# Nanobody substitutions against a DUF4426 domain-containing protein

This site on a DUF4426 domain-containing protein poses a problem of mixed chemistry. Its strands, helices and loops present aromatic and aliphatic side chains alongside amides and acids, so a binder has to cover greasy surface while accommodating polar groups that would otherwise face water. All structures and binding outcomes here come from computation, and none has been measured.

Target sequence: MVAGFLTTAARAEQMVRYGDYQIHYIAFPSTFLQPEVAKALNIRRSKGIGVINVSVRKERPDGTTEPVSALVKGTATNQVEQQRVLDFQRVEERGGAYSLAQFLFTEGDPLRMDLEVWAEPGGRPFTVTFSTSLYPE

Starting nanobody: EVQLQASGGGLVQPGGSLRLSCAASGITGTILIMSWYRQAPGKQREVVATILITGLALYQDSVEGRFTISRDMAKNTVYLQMNSLKPEDTAVYFCNAYVSGRGPVEYWGQGTQVTVSS

Structure prediction before any mutation:
């Protein structure tokens, strides 16, 4: 049962591409944030609360990227098919735009995240699906 | 094992600038969150700036607008650009990282001294 630590770590911070768009995402336990950082983000620190952070960037021809203010929606589904809607809130910092959601987890239990990302108003969403298992400590 | 190497401290006059670096080595997981802390003589260690792997950065109020945290993902290195330095920024600065995994996931680097005085 140790294999669970090794199999999902890279996926928690993965990036997926759709054309010129890069969708960066990470999920981690809320207890990894210092209390003052969690407070600044309006995140409740708890062993059973995780954080998902999404950042969308658009590639330029010169190889640099620029931030994109995107709308993110999604769900978290556990192994018994209980589904909860993720409530993403936008955070803007120093010209960057990010989406954050808090979610409930049980230590070690896999959650499937199904996200839709709108990088352009009126466009079709990009889909991002990944699984994560979190350990609060 | 993960090791964090902080560098870039020194003596600078008020209004000056310094750039701190924190290089991580021995990575077997993913660095999720990196932070700079500082500790002035007689004071508690406090978080100064934090950056998530997605690029989201947060700052202590007293350094907002003057300090910038950034990362180089290819080098597993985080930087703290400190501009408009004031005597009250004098402290030992420490880098900190949370790495994906089970068990102890937090790592600390050695401190680097920053002194701001005329």
């Amino acid at each position: 049962m140790v294999a669970g630590f090794l199999t999902t770590a890279a996926r928690a911070e993965q990036m997926v591409r759709y054309g010129d768009y890069q969708i960066h995402y990470i999920a981690f336990p809320s207890t990894f944030l210092q209390p003052e950082v969690a407070k600044a983000l309006n995140i409740r620190r708890s062993k059973g609360i995780g954080v998902i952070n999404v950042s969308v960037r658009k590639e330029r021809p010169d190889g640099t990227t620029e931030p994109v203010s995107a709308l993110v929606k999604g769900t978290a589904t556990n192994q018994v098919e209980q589904q909860r809607v993720l409530d993403f809130q936008r955070v803007e910092e120093r010209g960057g735009a990010y989406s954050l959601a808090q979610f409930l987890f049980t230590e070690g239990d896999p959650l499937r995240m199904d996200l839709e990302v709108w990088a352009e108003p009126g466009g079709r969403p990009f889909t991002v699906t990944f699984s994560t298992s979190l350990y609060p400590e | 094992e993960v090791q964090l190497q902080a560098s870039g401290g020194g003596l600078v006059q008020p209004g000056g600038s310094l750039r701190l670096s924190c290089a991580a080595s021995g990575i077997t997981g993913t660095i999720l969150i990196m932070s700079w802390y500082r500790q002035a003589p007689g004071k508690q260690r406090e978080v100064v700036a934090t950056i998530l792997i997605t690029g989201l950065a947060l700052y202590q109020d007293s350094v907002e607008g003057r300090f910038t945290i950034s990362r180089d993902m290819a080098k597993n290195t985080v930087y703290l650009q400190m501009n408009s330095l004031k005597p009250e920024d004098t402290a030992v600065y420490f880098c900190n990282a949370y790495v994906s995994g089970r068990g102890p996931v937090e790592y600390w680097g050695q401190g680097t001294q920053v002194t701001v005085s005329s």

Numbering is sequential along each chain, with no antibody scheme. Residues belong to the binder unless called the target's. Each round is compared with the current lead, initially the starting nanobody.

## Round 1: S35G, S100G and R102N

S35G, S100G and R102N together rank far worse and are dropped. In CDR1, G35 loses serine's faint contact with target Q34. In CDR3, N102 loses arginine's packing against target Y135, while position 100 has no stable contact either way. I33 also leaves target F28, although Y98 and E106 gain hydrogen bonds to target Q34. Lost packing and the flexibility of two glycines may both contribute.

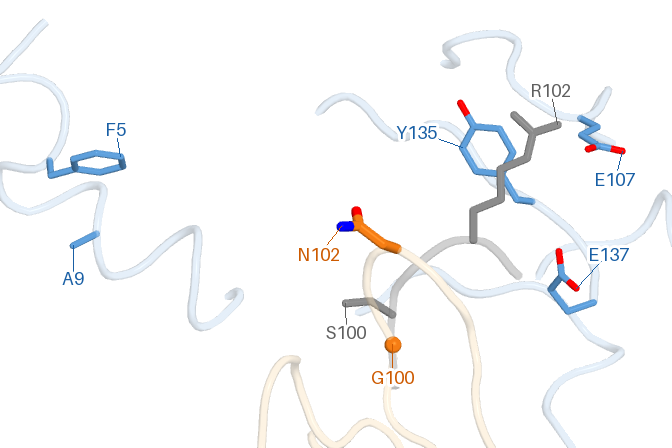
R102N and S100G with target E107, Y135 and E137; old side chains are gray, new ones orange and target residues blue. Dashes in these pictures mark polar contacts in a single prediction; the discussion ignores those that don't recur across predictions.

## Round 2: S100K

S100K ranks worse, so serine stays. The serine has no consistent partner, and the much longer lysine only grazes target Q14. It may add charge and flexibility for little return.

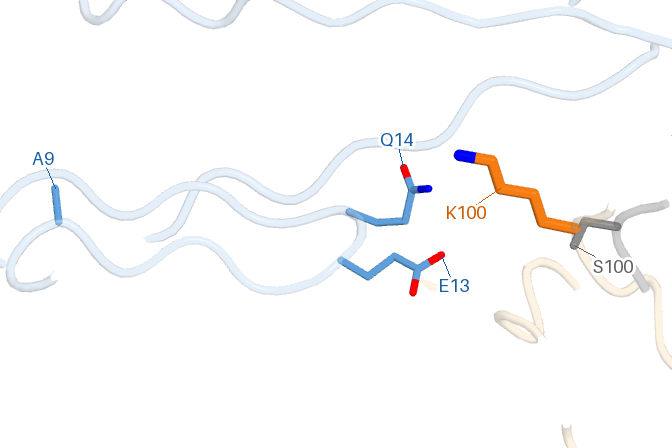
S100K with target A9, E13 and Q14.

## Round 3: G55L, Y59F and R102T

Combining G55L, Y59F and R102T ranks worse and leaves the lead unchanged. In CDR2, L55 keeps the backbone hydrogen bond to target Y98 and reaches target R57. However, F59 loses contact with target R94, as does framework T68, and T102 gives up target Y135. The losses seem to outweigh the gains, which include a backbone hydrogen bond between T54 and target S55.

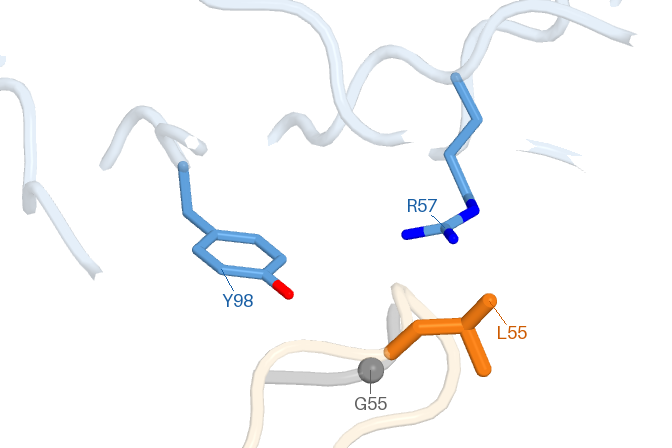
G55L with target R57 and Y98.

## Round 4: L58K

L58K ranks far better and becomes the current lead. This CDR2 leucine rests against target L41 alone. Lysine keeps that contact, adds target V37 and forms a salt bridge with target E93. Elsewhere, E64 no longer sits near that same acid, and T50 gains a hydrogen bond to target Q34. Greater reach is a plausible explanation: lysine's methylenes can lie along the hydrophobic helix face while its charged tip finds a partner.

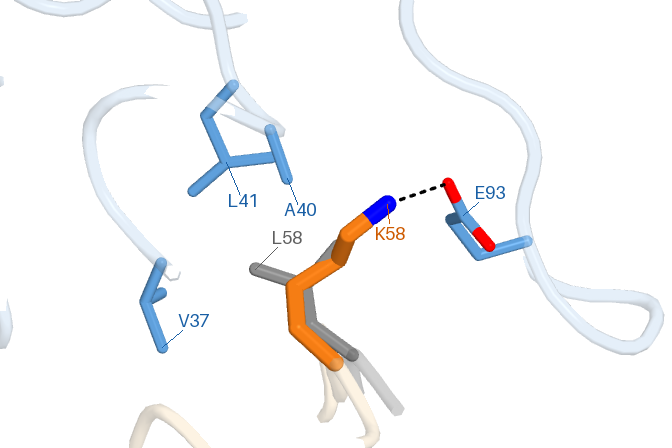
L58K with target V37, A40, L41 and E93.

## Round 5: S100T

With S100T the design ranks worse, and the substitution is set aside. Neither serine nor threonine holds a stable target contact here, so the contacts do not explain the result.

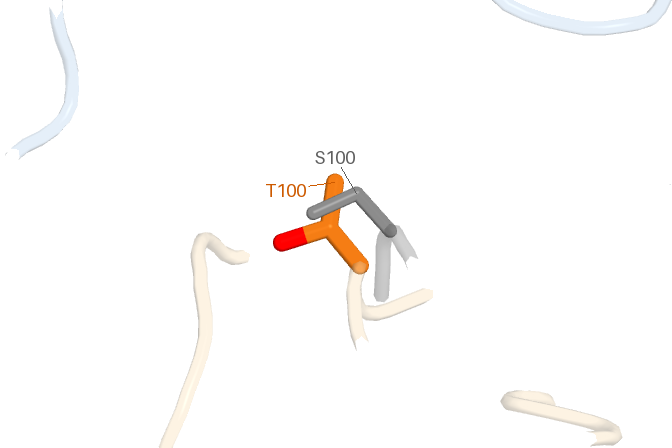
S100T, with no target residue near enough to draw.

## Round 6: T50I

T50I ranks far worse and is discarded. The CDR2 threonine hydrogen-bonds to target Q34, whereas the variant cannot be placed reliably on the target. Isoleucine keeps the branching but is larger and lacks the hydroxyl, so it probably deprives the amide of a partner.

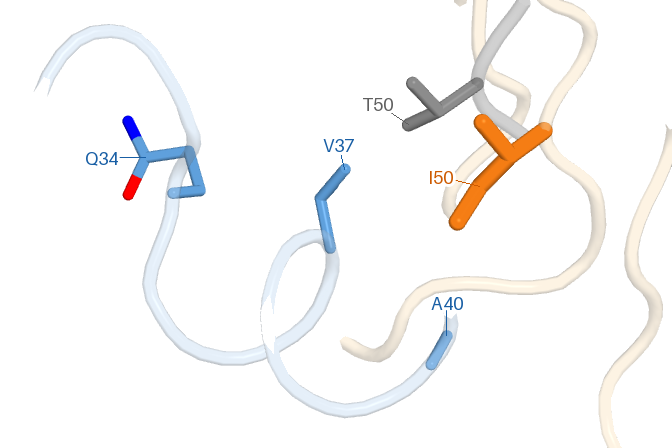
T50I with target Q34, V37 and A40.

## Round 7: I33E

I33E ranks far worse, and the lead stands. In CDR1, I33 lies against target F28 and F32. With glutamate, no trustworthy binding arrangement emerges, likely because burying a carboxylate against two phenyl rings is costly.

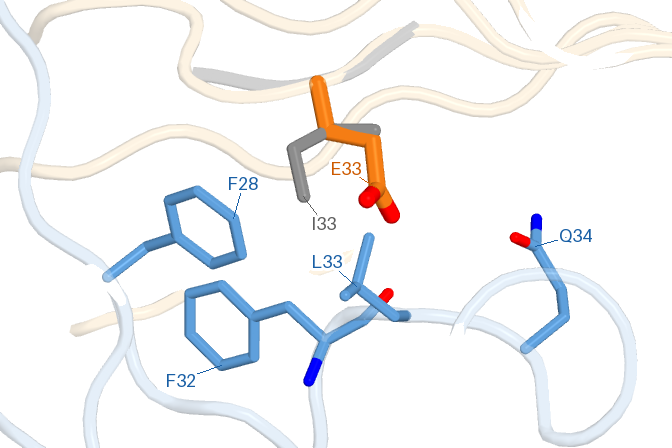
I33E laid onto the earlier pose, with target F28, F32, L33 and Q34.

## Round 8: T54S, K58L and Y98F

The set T54S, K58L and Y98F ranks far worse and is not kept. S54 retains the hydrogen bond to target N53 but sheds most of threonine's packing, including target H24, Y25 and I26. L58 loses target V37 and E93, while F98 still meets target F32. S35 and T50 also lose their hydrogen bonds to target Q34. Reversing round 4 probably hurts, but the shares cannot be separated.

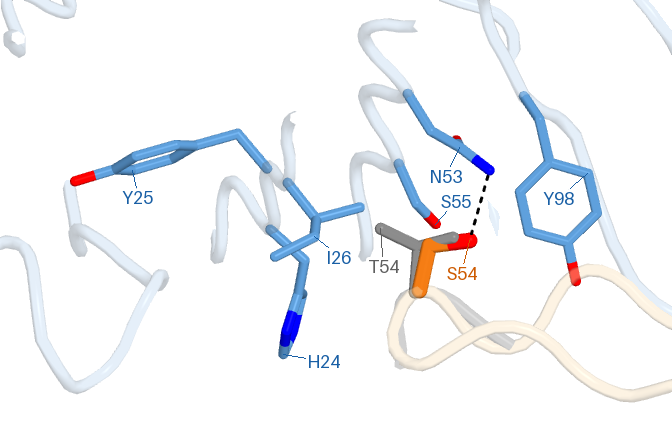
T54S with target H24, Y25, I26, N53, S55 and Y98.

## Round 9: L32A

L32A ranks better and joins L58K in the current lead. The CDR1 leucine contacts target I26 and F32, whereas alanine contacts target I26 and F28. The smaller side chain may let the loop settle more comfortably against the strand, a reminder that hydrophobic surface does not always call for more bulk.

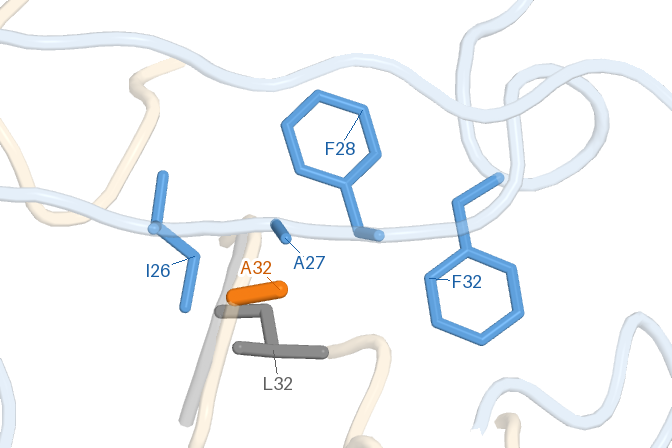
L32A with target I26, A27, F28 and F32.

## Round 10: V105Q

V105Q ranks about the same and is not adopted. In CDR3, glutamine preserves valine's packing against target F32 and E137 and adds hydrogen bonds to the backbone of target Y135 and E137. Meanwhile, E64 loses its salt bridge with target R94. The new bonds may only repay that loss and the cost of taking an amide out of water.

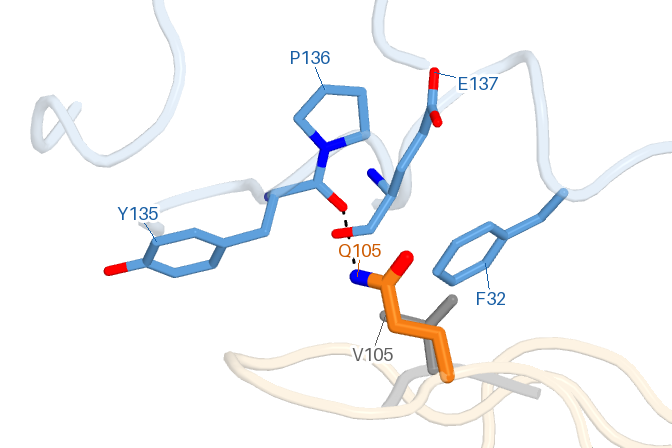
V105Q with target F32, Y135, P136 and E137.

## Round 11: Y98R

Y98R leaves the ranking essentially level, so the lead keeps its CDR3 tyrosine. Arginine also lies against target F32 and adds hydrogen bonds to the backbone of target T31 and F32. Its long chain and flat guanidinium group apparently stand in for the ring.

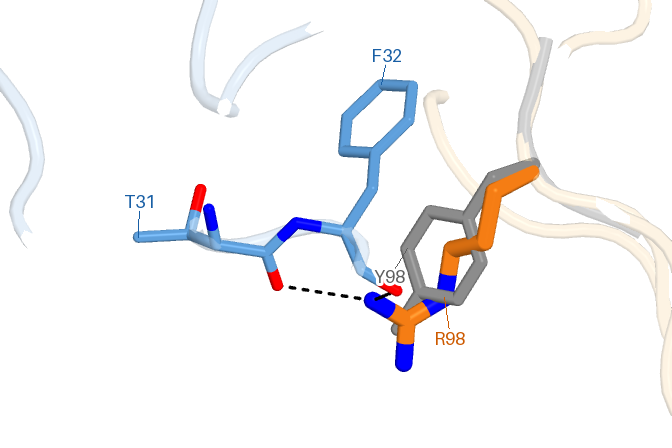
Y98R with target T31 and F32.

## Round 12: I33E, A57L and Y98F

Together, I33E, A57L and Y98F rank far worse and are rejected. In the lead, I33 contacts target F28, F32 and L33, A57 brushes target E93, and Y98 meets target F32. The variant's placement is too uncertain for comparison. Given round 7, I33E could suffice to explain this, leaving the other two substitutions unjudged.

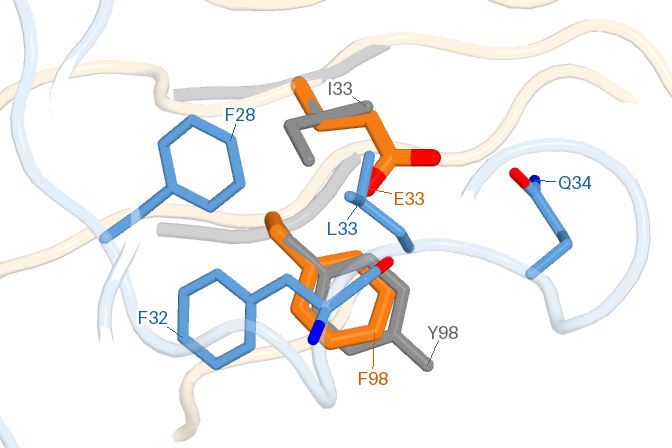
I33E and Y98F laid onto the earlier pose, with target F28, F32, L33 and Q34.

## Round 13: Y98V

Y98V ranks far worse, and tyrosine stays. Valine still touches target F32, so the contact alone does not explain the drop. Since arginine is tolerated, this position may need a long or flat side chain to cover that ring.

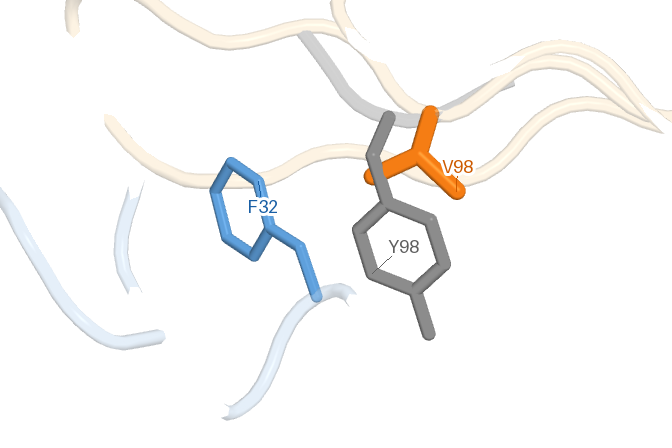
Y98V with target F32.

## Round 14: Y98R, S100T and V105Q

Y98R, S100T and V105Q together rank better, and all three enter the current lead. R98 keeps target F32 and forms a salt bridge with target E137. T100 packs against target F28, which serine only skims. Q105 retains target F32 and trades packing against target E137 for a hydrogen bond to the backbone of target Y135. A32 also gains target F32, while E64 loses its salt bridge with target R94.

Singly, two of these were neutral and S100T ranked worse, though before L32A was present. Their value seems to depend on their neighbours, perhaps through how CDR3 sits.

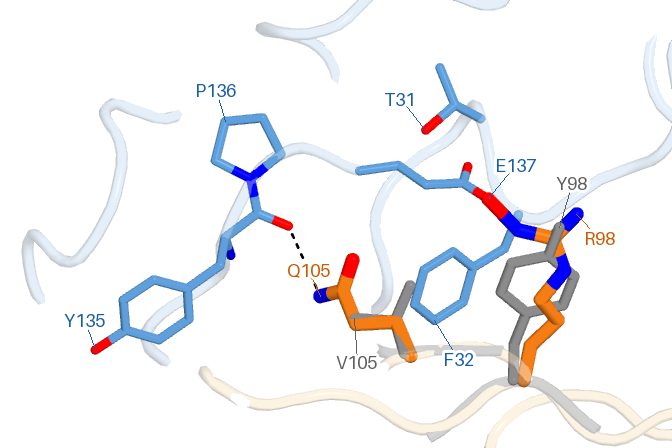
V105Q and Y98R with target T31, F32, Y135, P136 and E137.

## Round 15: T50K, L52I and T54H

With T50K, L52I and T54H, the design ranks far worse and is dropped. K50 still hydrogen-bonds to target Q34, and I52 keeps target F28 but loses target N53. H54 bonds to target H24 and S55 while abandoning target Y25, I26 and N53. I33 also loses target F28 and L33, suggesting that the reshaped CDR2 disturbs the neighbouring hydrophobic contacts.

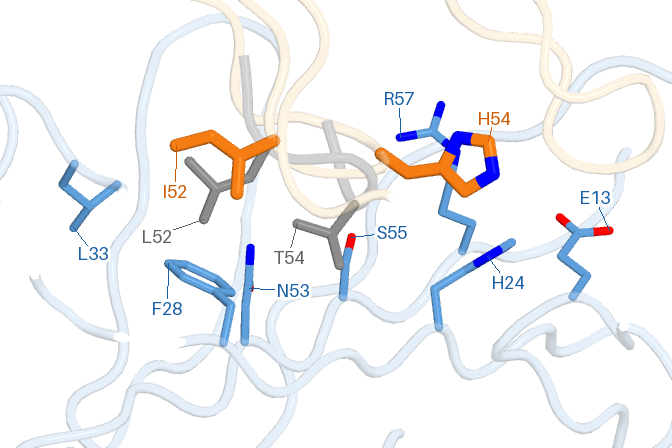
T54H and L52I with target H24, F28, N53, S55 and R57.

## Round 16: K58W

K58W ranks about level with the current lead, which keeps lysine. Tryptophan gives up target A40, L41 and the salt bridge with target E93, and lies against target E36 and V37. Y59 and F67 gain contacts with target R94. The salt bridge therefore looks replaceable. Lysine and tryptophan both reach target V37, which leucine does not.

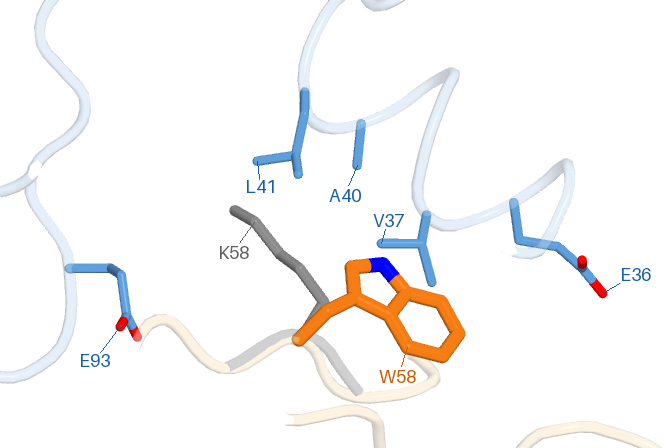
K58W with target E36, V37, A40, L41 and E93.

## Round 17: T30V, T54K and Q105L

T30V, T54K and Q105L rank far worse as a group and are not carried forward. The nanobody shifts on the target: position 30 in CDR1 moves from target Q14 to target F32, and position 105 from target F32 and Y135 to target N53 and S55. K54 has no stable contact, and G55 and L56 lose their backbone hydrogen bonds to target Y98. Lysine may fit poorly where threonine met the strands, but that substitution is not isolated.

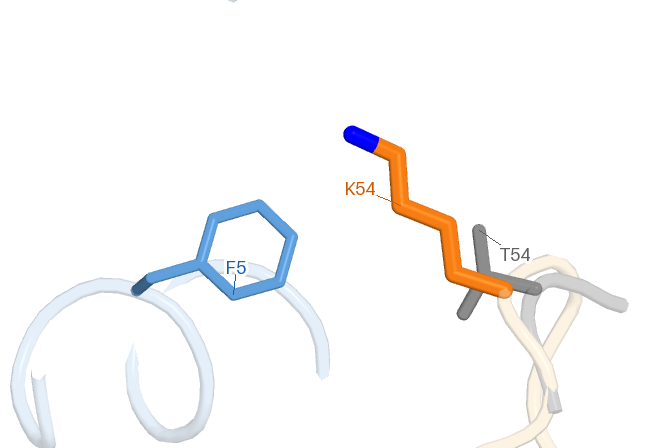
T54K with target F5, the old binder laid onto the new pose.

## The resulting design

The best design comes from round 14 and carries L32A, L58K, Y98R, S100T and V105Q. It ranks far better than the start, and its interface is predicted with confidence.

Final sequence: EVQLQASGGGLVQPGGSLRLSCAASGITGTIAIMSWYRQAPGKQREVVATILITGLAKYQDSVEGRFTISRDMAKNTVYLQMNSLKPEDTAVYFCNARVTGRGPQEYWGQGTQVTVSS

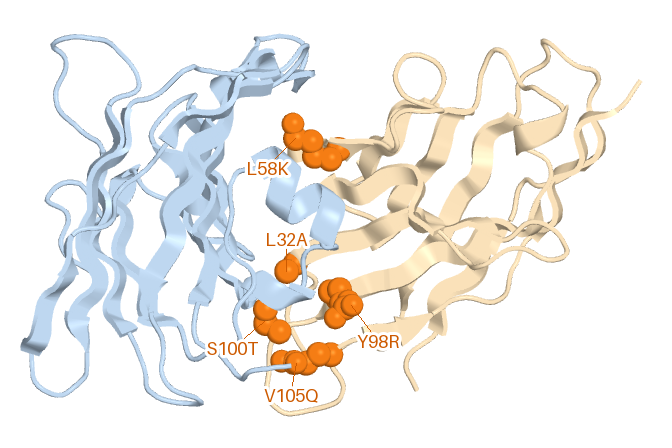
The whole complex, with the target pale blue, the binder pale orange and side chains changed from the start as orange spheres.

## What this target wants from a binder

The predictions favor hydrophobic cover over target I26, F28 and F32, supplied by a small A32 and aliphatic I33, L52 and I53. Beside that patch, they favor hydroxyl partners for target Q34 at S35, Y37 and T50. Along the strands, compact T54 combines packing with a hydrogen bond to target N53, while G55 and L56 make backbone hydrogen bonds to target Y98.

Position 58 does best with enough reach to meet target V37, as lysine or tryptophan. Position 98 suits tyrosine or arginine against target F32, and the preferred CDR3 combines R98, T100 and Q105, with R102 against target Y135.

The predictions argue against an acid at 33, isoleucine at 50, valine at 98 and lysine at 100. Replacing T54 or R102 also looks risky, although those positions were only changed alongside others.